Scientist: The target is ribosome hibernation promoting factor from an unclassified Candidatus Omnitrophota bacterium.

Target sequence: MQNVRKEVELNLTITGRHFDVTSALKNYVEEKLGKLQRYASDIISIHVILEMEKHTAVAEINLAMKRYHINVKERSEDMYAAIDKAFDVVKNQLLRHEQKIKSHRVKKEEEIGG

Starting minibinder: SIEEDEELIEKYSGYTLEEVAENVGELADLIENGDGDLRDDYIQQFTFFSALYTAMLRREARQ

The two are predicted to dock like this:
Amino acid sequence: MQNVRKEVELNLTITGRHFDVTSALKNYVEEKLGKLQRYASDIISIHVILEMEKHTAVAEINLAMKRYHINVKERSEDMYAAIDKAFDVVKNQLLRHEQKIKSHRVKKEEEIGG
Amino acid sequence: SIEEDEELIEKYSGYTLEEVAENVGELADLIENGDGDLRDDYIQQFTFFSALYTAMLRREARQ
């Protein structure tokens, strides 16, 4: 029997610009994405763009959520490091977004409770 | 440009035209009536979804 999960189907696209995305890189991105889902339950789609600019690896993440989008572009000498940086920035933005939502709810409760 | 529109739409291909239109309207309302502490965030998102909406409409008009 297949596991039944209460998850929205995730639309992931990985694009290489003048760069061949290896199976290893694809798997790495998919693994990082799996860990990212702990921080956001309403991701509609993610588009990851990998590119080499001269000697610099570039990883761009375009994340679609309801009423919220994230665009991150990070650079490193190594593509795996660029991917790590990009996903870390996305994670931090998701955490800050959730904190702003929680802070708004708490502020409203304080006003009512007096 | 047409190329910029297509790139933007592709990067965010999970959105439908209807969803983007709804987001624009909801964000416009939040800018006026929402939490003032979040207003800059609402404006940033409104600007993005408005640009995406316009790009999608321009693509539709070219067909």

Colleague: Every structure and binding outcome here is computed rather than measured.

Scientist: The first mutant changes the binder's Glu7 to Arg, Gly14 to Asn and Leu38 to His. On the target, Glu7 pairs with Arg17, Gly14 grazes Asn11, Ile44 and Ser45, and Leu38 rests against Lys100 and His104. Does this make binding less effective?

Colleague: Yes, it is predicted to, and no reliable pose emerges. Arg7 may repel the target's Arg17, but the changes can't be separated. The starting design remains our template.

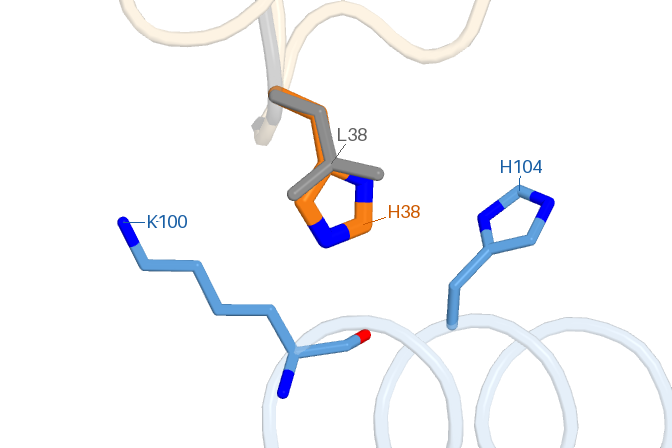
Leu38 to His, overlaid on the earlier pose near target Lys100 and His104, with the old side chain gray, the new orange and target residues blue. The close-ups each come from a single predicted structure, whose polar contacts are dashed; the text counts only contacts that most of the models share.

Scientist: Take Leu38 to Met, Gln45 to Trp and Phe48 to Met, all in the binder's third helix. Gln45 touches target Tyr68 and hydrogen-bonds to His69, which Phe48 also contacts. Gain or loss?

Colleague: A predicted loss, with the binder's placement uncertain. Trp probably can't reproduce Gln45's hydrogen bonds, though any of the changes could contribute.

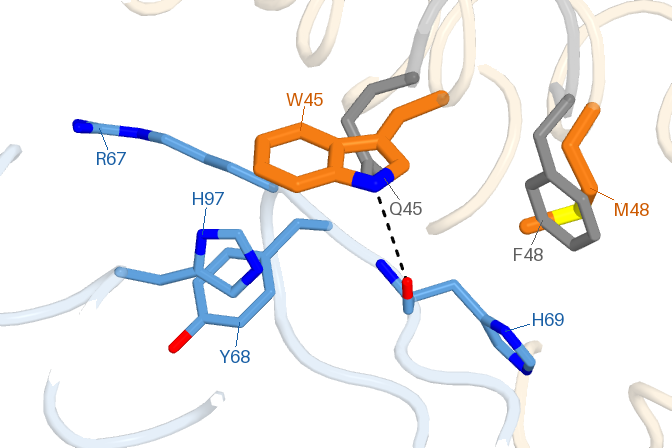
Gln45 to Trp and Phe48 to Met near target Arg67, Tyr68 and His69.

Scientist: The binder's loop residue Tyr12 hydrogen-bonds to target Asn62 and lies against it, Leu63 and His69. Would Tyr12 to Trp destabilise the complex?

Colleague: No, stability likely stays about the same. Trp loses the hydrogen bond but also reaches target Ala64. Elsewhere, binder Asp35 gains a salt bridge to target Lys107, while Glu7 and Glu10 lose their bonds to target Arg17 and His47. These shifts may cancel, and Tyr stays.

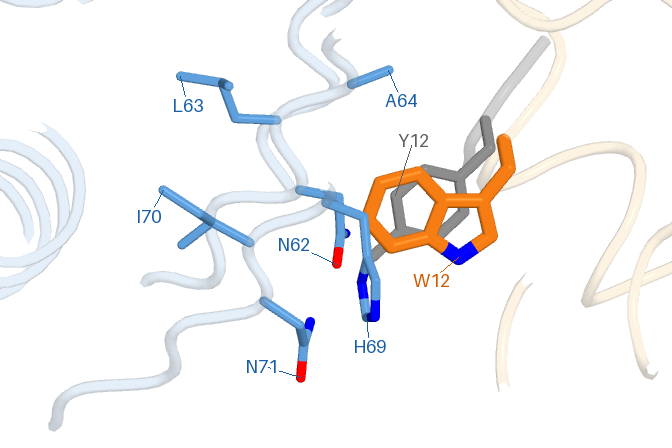
Tyr12 to Trp beside target Asn62, Leu63, Ala64 and His69.

Scientist: Glu19, in the binder's second helix, has no steady target contact. What is the impact of Glu19 to Leu?

Colleague: Strongly positive, most likely. Leu settles against target Lys66, although binder Gln45 loses a hydrogen bond to target His69. Lysine has a long hydrocarbon stem, which may suit a nonpolar neighbour. This becomes the template.

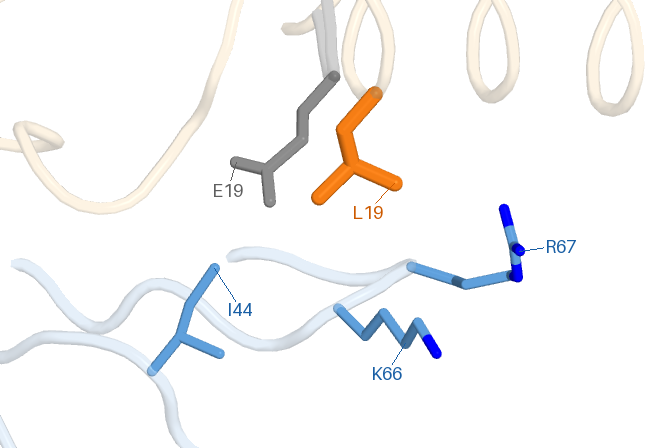
Glu19 to Leu near target Ile44, Lys66 and Arg67.

Scientist: Here binder Tyr12 covers target Asn62, Leu63, Ala64 and His69, still hydrogen-bonding to Asn62. Is Tyr12 to Phe worse than the template?

Colleague: No, their predicted binding is comparable. Phe covers the same residues without the hydrogen bond, suggesting the hydroxyl is dispensable. The template is unchanged.

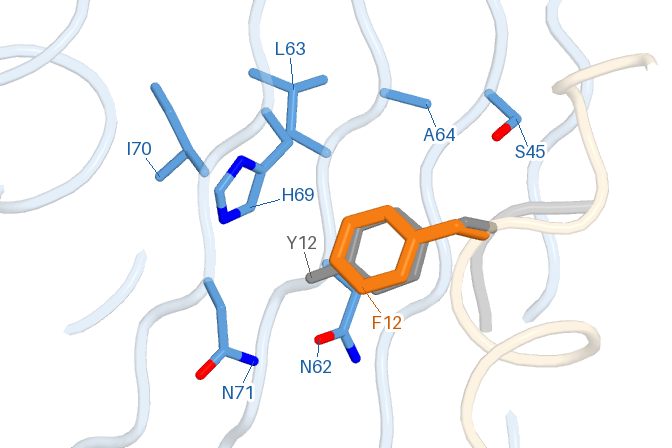
Tyr12 to Phe beside target Asn62, Leu63, Ala64 and His69.

Scientist: Consider Glu7 to Leu, Lys11 to Leu and Gly14 to Ala in the binder. On the target's strands, Glu7 pairs with Arg17, Lys11 pairs with Glu60 and touches Ile49 and Asn62, and Gly14 makes a backbone hydrogen bond to Ser45. Is this mutant less effective?

Colleague: Yes, much less, by prediction. Leu7 finds no steady partner, Leu11 touches target His47 and Ala14 touches Ile44. Binder Tyr12 also slips off target Leu63, Ala64 and His69. The new nonpolar contacts apparently can't repay the lost salt bridges and disturbed loop.

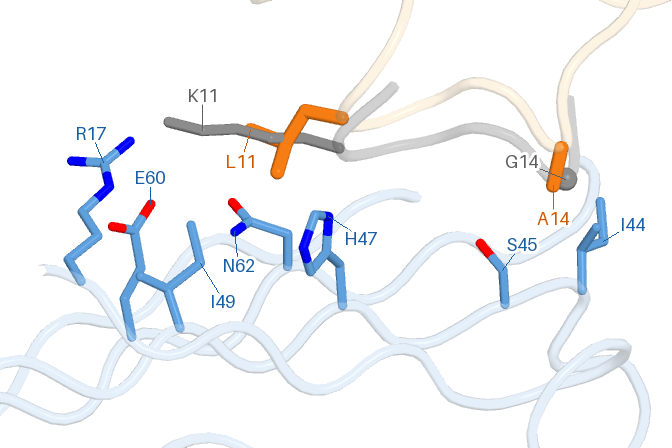
Lys11 to Leu and Gly14 to Ala near target Ile44, Ser45, His47 and Glu60.

Scientist: Binder Gln44, in the third helix, makes no lasting target contact. Would Gln44 to Asn be a gain or a loss?

Colleague: Neither, in the predictions. Asn doesn't engage the target either, so shortening this side chain probably matters little. Gln stays.

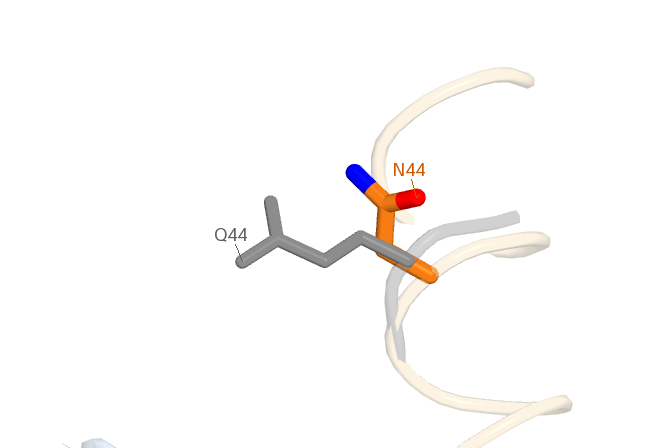
Gln44 to Asn, with no target residue close enough to draw.

Scientist: Binder Phe48 leans on target His69. Would you expect Phe48 to Glu to destabilise the complex?

Colleague: Yes, likely severely, and no dependable pose is found. A carboxylate is probably a poor substitute for a broad nonpolar face against the histidine ring.

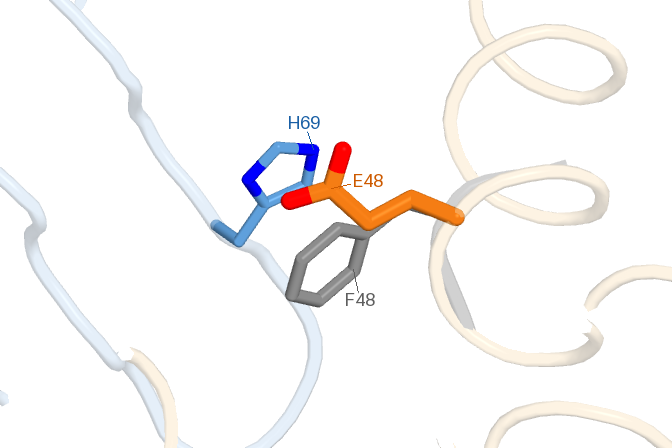
Phe48 to Glu, overlaid on the earlier pose beside target His69.

Scientist: How about Lys11 to Arg in the binder's first helix? Lys11 pairs with target Glu60, touches Ile49 and Asn62, and sits near the like-charged Arg17.

Colleague: The effect on binding is most likely negative. Arg keeps the salt bridge and the packing, so the contacts don't explain the drop.

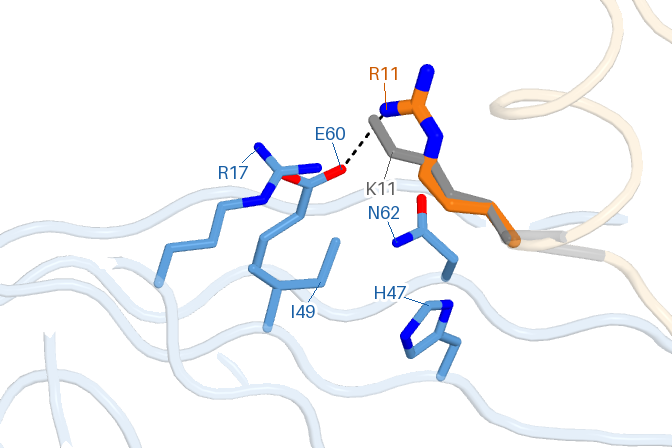
Lys11 to Arg near target Arg17, Ile49, Glu60 and Asn62.

Scientist: With Leu19 now present, is Tyr12 to Trp worse than the template? Binder Tyr12 still spans target Asn62 to Ala64 and His69.

Colleague: Yes, it's predicted to be worse. Trp adds contact with target Asn71 and loses the Asn62 hydrogen bond. Phe lost that bond harmlessly, so bulk may be the problem, though only in this background, since Trp was neutral earlier.

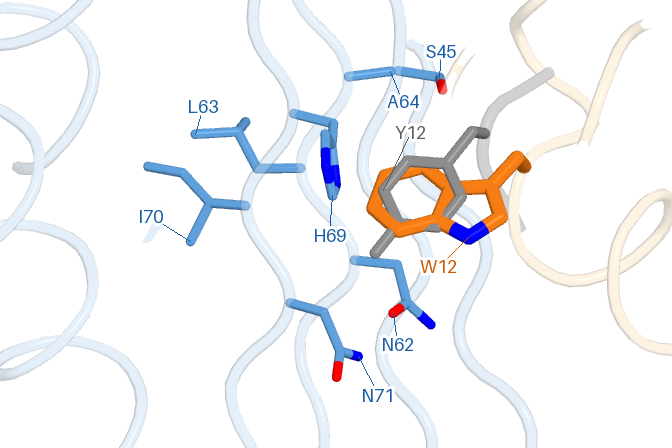
Tyr12 to Trp near target Asn62, His69 and Asn71.

Scientist: Does Phe48 to Ala, at the binder's contact with target His69, make binding less effective?

Colleague: Yes, the computed loss is large, and the binder can't be placed with confidence. Ala brings no charge, so this and the Glu mutant both point to the missing ring.

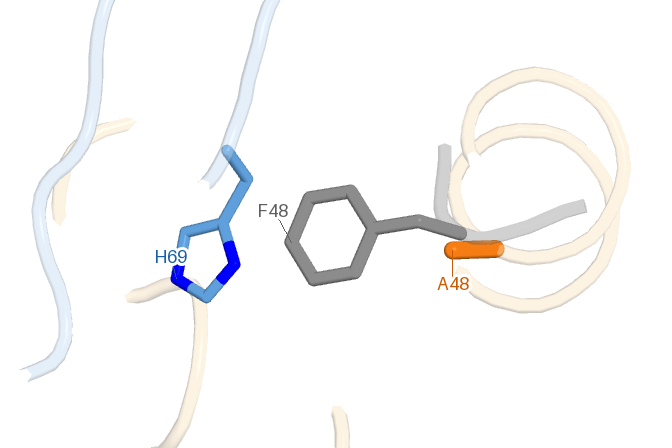
Phe48 to Ala beside target His69.

Scientist: Now the binder takes Glu10 to Ile, Leu38 to Thr and Phe48 to Leu. On the target, Glu10 brushes His47, Leu38 meets Lys100 and His104, and Phe48 meets His69. Gain or loss?

Colleague: A large predicted loss, leaving the pose unresolved. Removing Phe48's ring is a plausible cause, but Ile and Thr also favor helices less than the residues they replace.

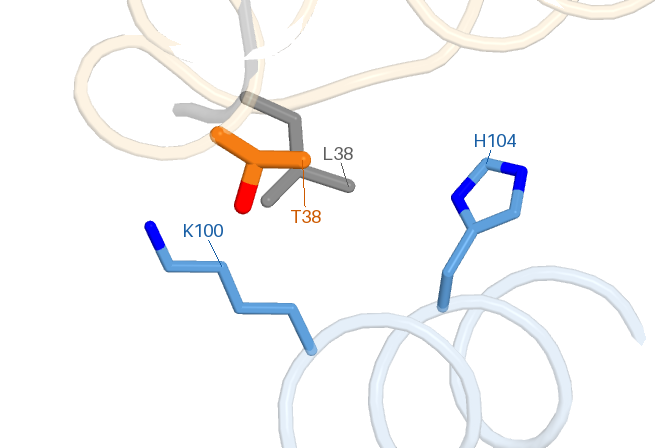
Leu38 to Thr near target Lys100 and His104.

Scientist: Binder Phe49, in the third helix, lies against target Arg67 and Tyr68. Would Phe49 to Leu destabilise the complex?

Colleague: Yes, likely by a lot. Leu only skims target Lys66. Binder Asn23 and Gln45 pick up contacts with target Lys66 and Arg67, but Glu7 and Gly14 lose their bonds to target Arg17 and Ser45. The ring may help seat the whole binder.

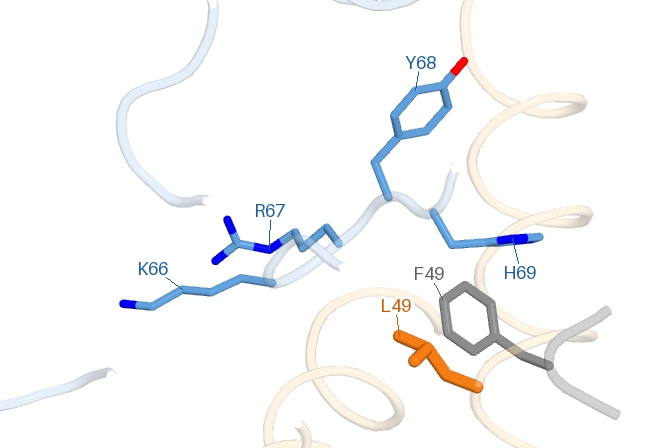
Phe49 to Leu near target Lys66, Arg67 and Tyr68.

Scientist: What is the impact of Tyr12 to Gln, where the binder's ring covers target Asn62 to Ala64 and His69 and its side chain bonds to Asn62?

Colleague: Negative, most likely. Gln keeps a hydrogen bond to Asn62 but loses the packing. Set beside Phe, that suggests the ring matters more than the bond.

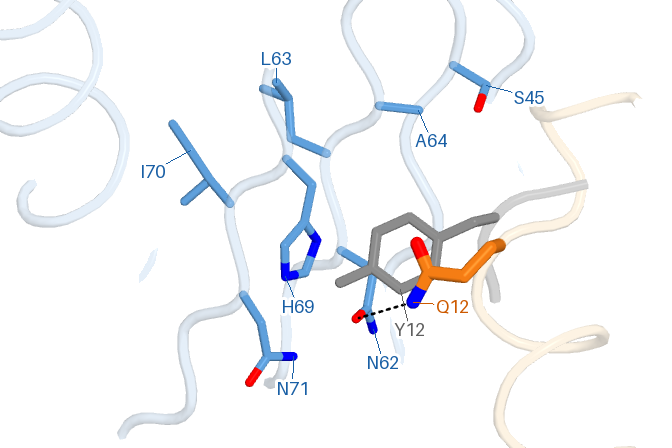
Tyr12 to Gln beside target Asn62, Leu63, Ala64 and His69.

Scientist: Another mutant combines Tyr12 to Phe, at that same patch, with Leu27 to Tyr in the binder's second helix and Ala51 to Ser in its third. Neither Leu27 nor Ala51 steadily touches the target. Is it worse than the template?

Colleague: No, it's predicted to bind far better, and becomes the template. Phe12 contacts target Asn62, Leu63 and His69, while Ser51 has no steady partner. Tyr27 lies against target Arg67 and hydrogen-bonds to its backbone. Since Phe12 alone was neutral, Tyr27 is a plausible contributor, but no mutant isolates it.

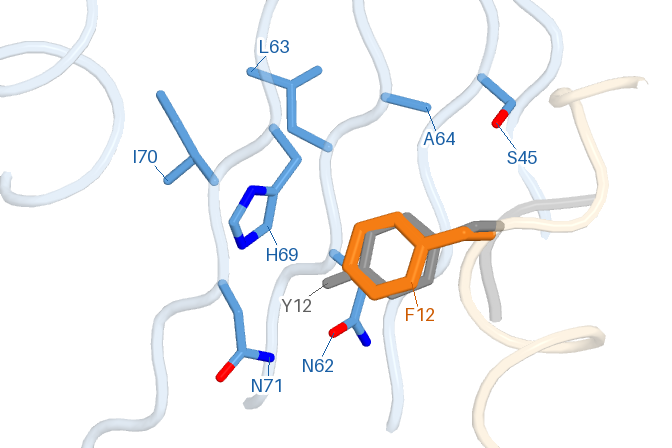
Tyr12 to Phe near target Asn62, Leu63 and His69.

Scientist: Binder Glu26, in the second helix, just grazes target Arg67. Does Glu26 to Leu make binding less effective?

Colleague: No, it's modelled as about equally effective. Leu rests against Arg67, and binder Ser13 and Asn23 gain hydrogen bonds to target Ser45 and Arg67. Added contacts needn't improve a design, and Glu stays.

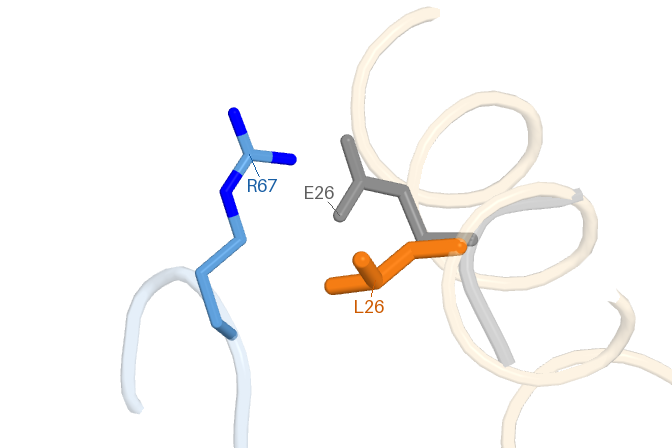
Glu26 to Leu beside target Arg67.

Scientist: Suppose the binder takes Leu19 to Arg, Glu22 to Asp and Phe48 to Leu. On the target, Leu19 now lightly touches Ile44, Lys66 and Arg67, Glu22 pairs with Arg67, and Phe48 meets His69. Gain or loss?

Colleague: A large predicted loss, although Asp22 keeps the salt bridge, Leu48 still touches His69 and Arg19 contacts Lys66. Positive charge beside that lysine may hurt, as may the missing ring, but their shares are unknown.

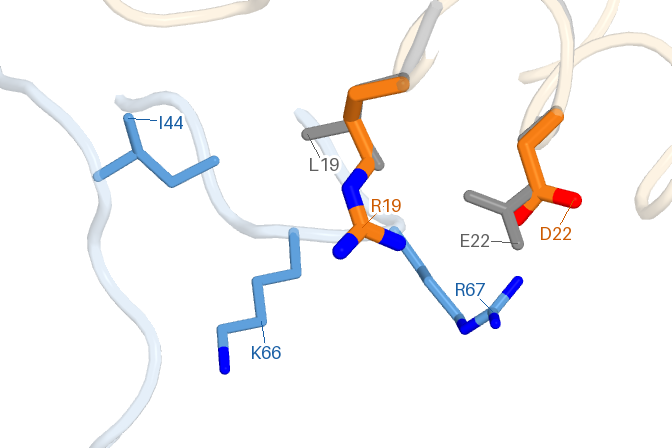
Leu19 to Arg and Glu22 to Asp near target Ile44, Lys66 and Arg67.

Scientist: Would Glu26 to Arg, Tyr27 to Asp and Asp41 to Ser destabilise the complex? Binder Glu26 skims target Arg67, Tyr27 rests on it and bonds to its backbone, and Asp41 brushes target Lys100.

Colleague: Yes, likely greatly, with no trustworthy pose. Arg26 could repel Arg67, and Asp27 lacks the ring that covered it, though neither is tested alone.

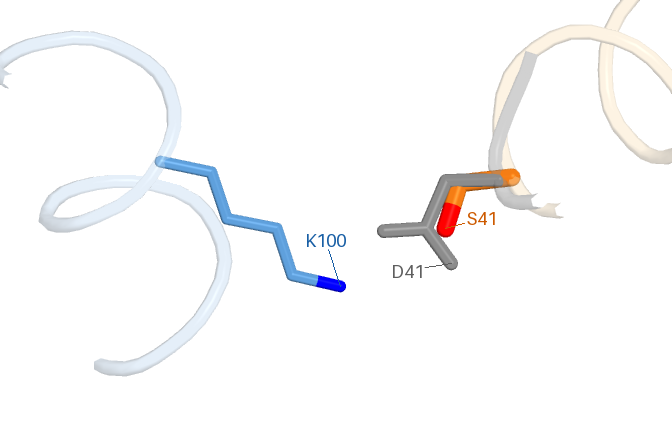
Asp41 to Ser, overlaid on the earlier pose near target Lys100.

Scientist: The binder's loop residue Tyr15 nestles against target Ile44, Ala64 and Met65, hydrogen-bonding to the backbone of Met65 and Tyr68. What is the impact of Tyr15 to Ala?

Colleague: Strongly negative, most likely. Ala makes no steady contact. Despite some new contacts elsewhere, binder Glu10, Lys11 and Phe12 lose their holds on target His47, Ile49 and Asn62, respectively. Tyr15 appears to anchor this whole stretch.

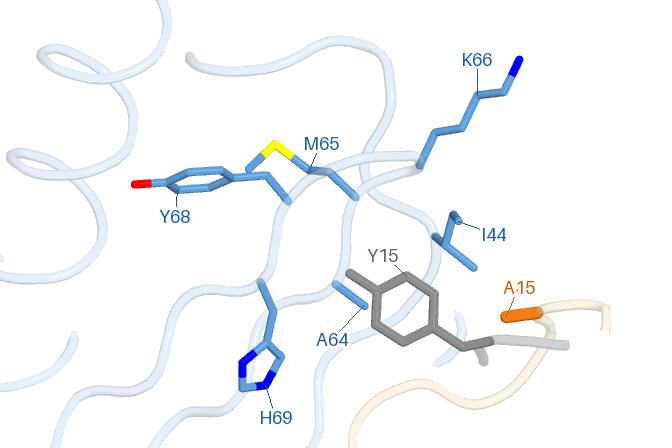
Tyr15 to Ala near target Ile44, Ala64, Met65 and Tyr68.

Scientist: Which design comes out best?

Colleague: The one carrying Glu19 to Leu, Tyr12 to Phe, Leu27 to Tyr and Ala51 to Ser. It has a confidently modelled interface and is predicted to bind far better than the start.

Final sequence: SIEEDEELIEKFSGYTLELVAENVGEYADLIENGDGDLRDDYIQQFTFFSSLYTAMLRREARQ

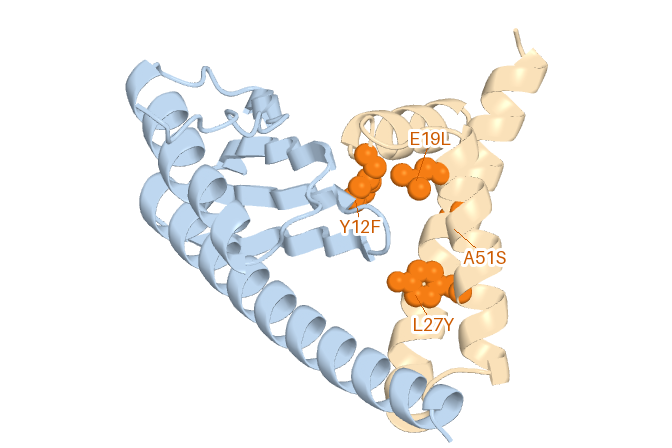
The final complex, with the target pale blue, the binder pale orange and side chains differing from the start as orange spheres.

Scientist: What does this target want from a binder?

Colleague: The predictions favor aromatic side chains around the target's stretch from Asn62 to His69. That means binder Tyr15 against Ile44, Ala64 and Met65, Phe48 against His69, Phe49 against Arg67 and Tyr68, and Phe or Tyr at position 12. They also favor Leu19 near target Lys66 and, less certainly, Tyr27 on Arg67.

Around that core, they support keeping Lys at position 11 opposite target Glu60. Binder Glu7 and Glu22, paired with target Arg17 and Arg67, and Gln45, bonded to His69, also look worth keeping, though none is changed alone. Binder positions 26 and 44 tolerate the substitutions tried singly.

They disfavor replacing the core rings with small, polar or aliphatic side chains, and enlarging position 12 to Trp offers no benefit. Positive charges facing the target's Arg17, Lys66 or Arg67 are probably best avoided too, although that evidence comes only from combined changes.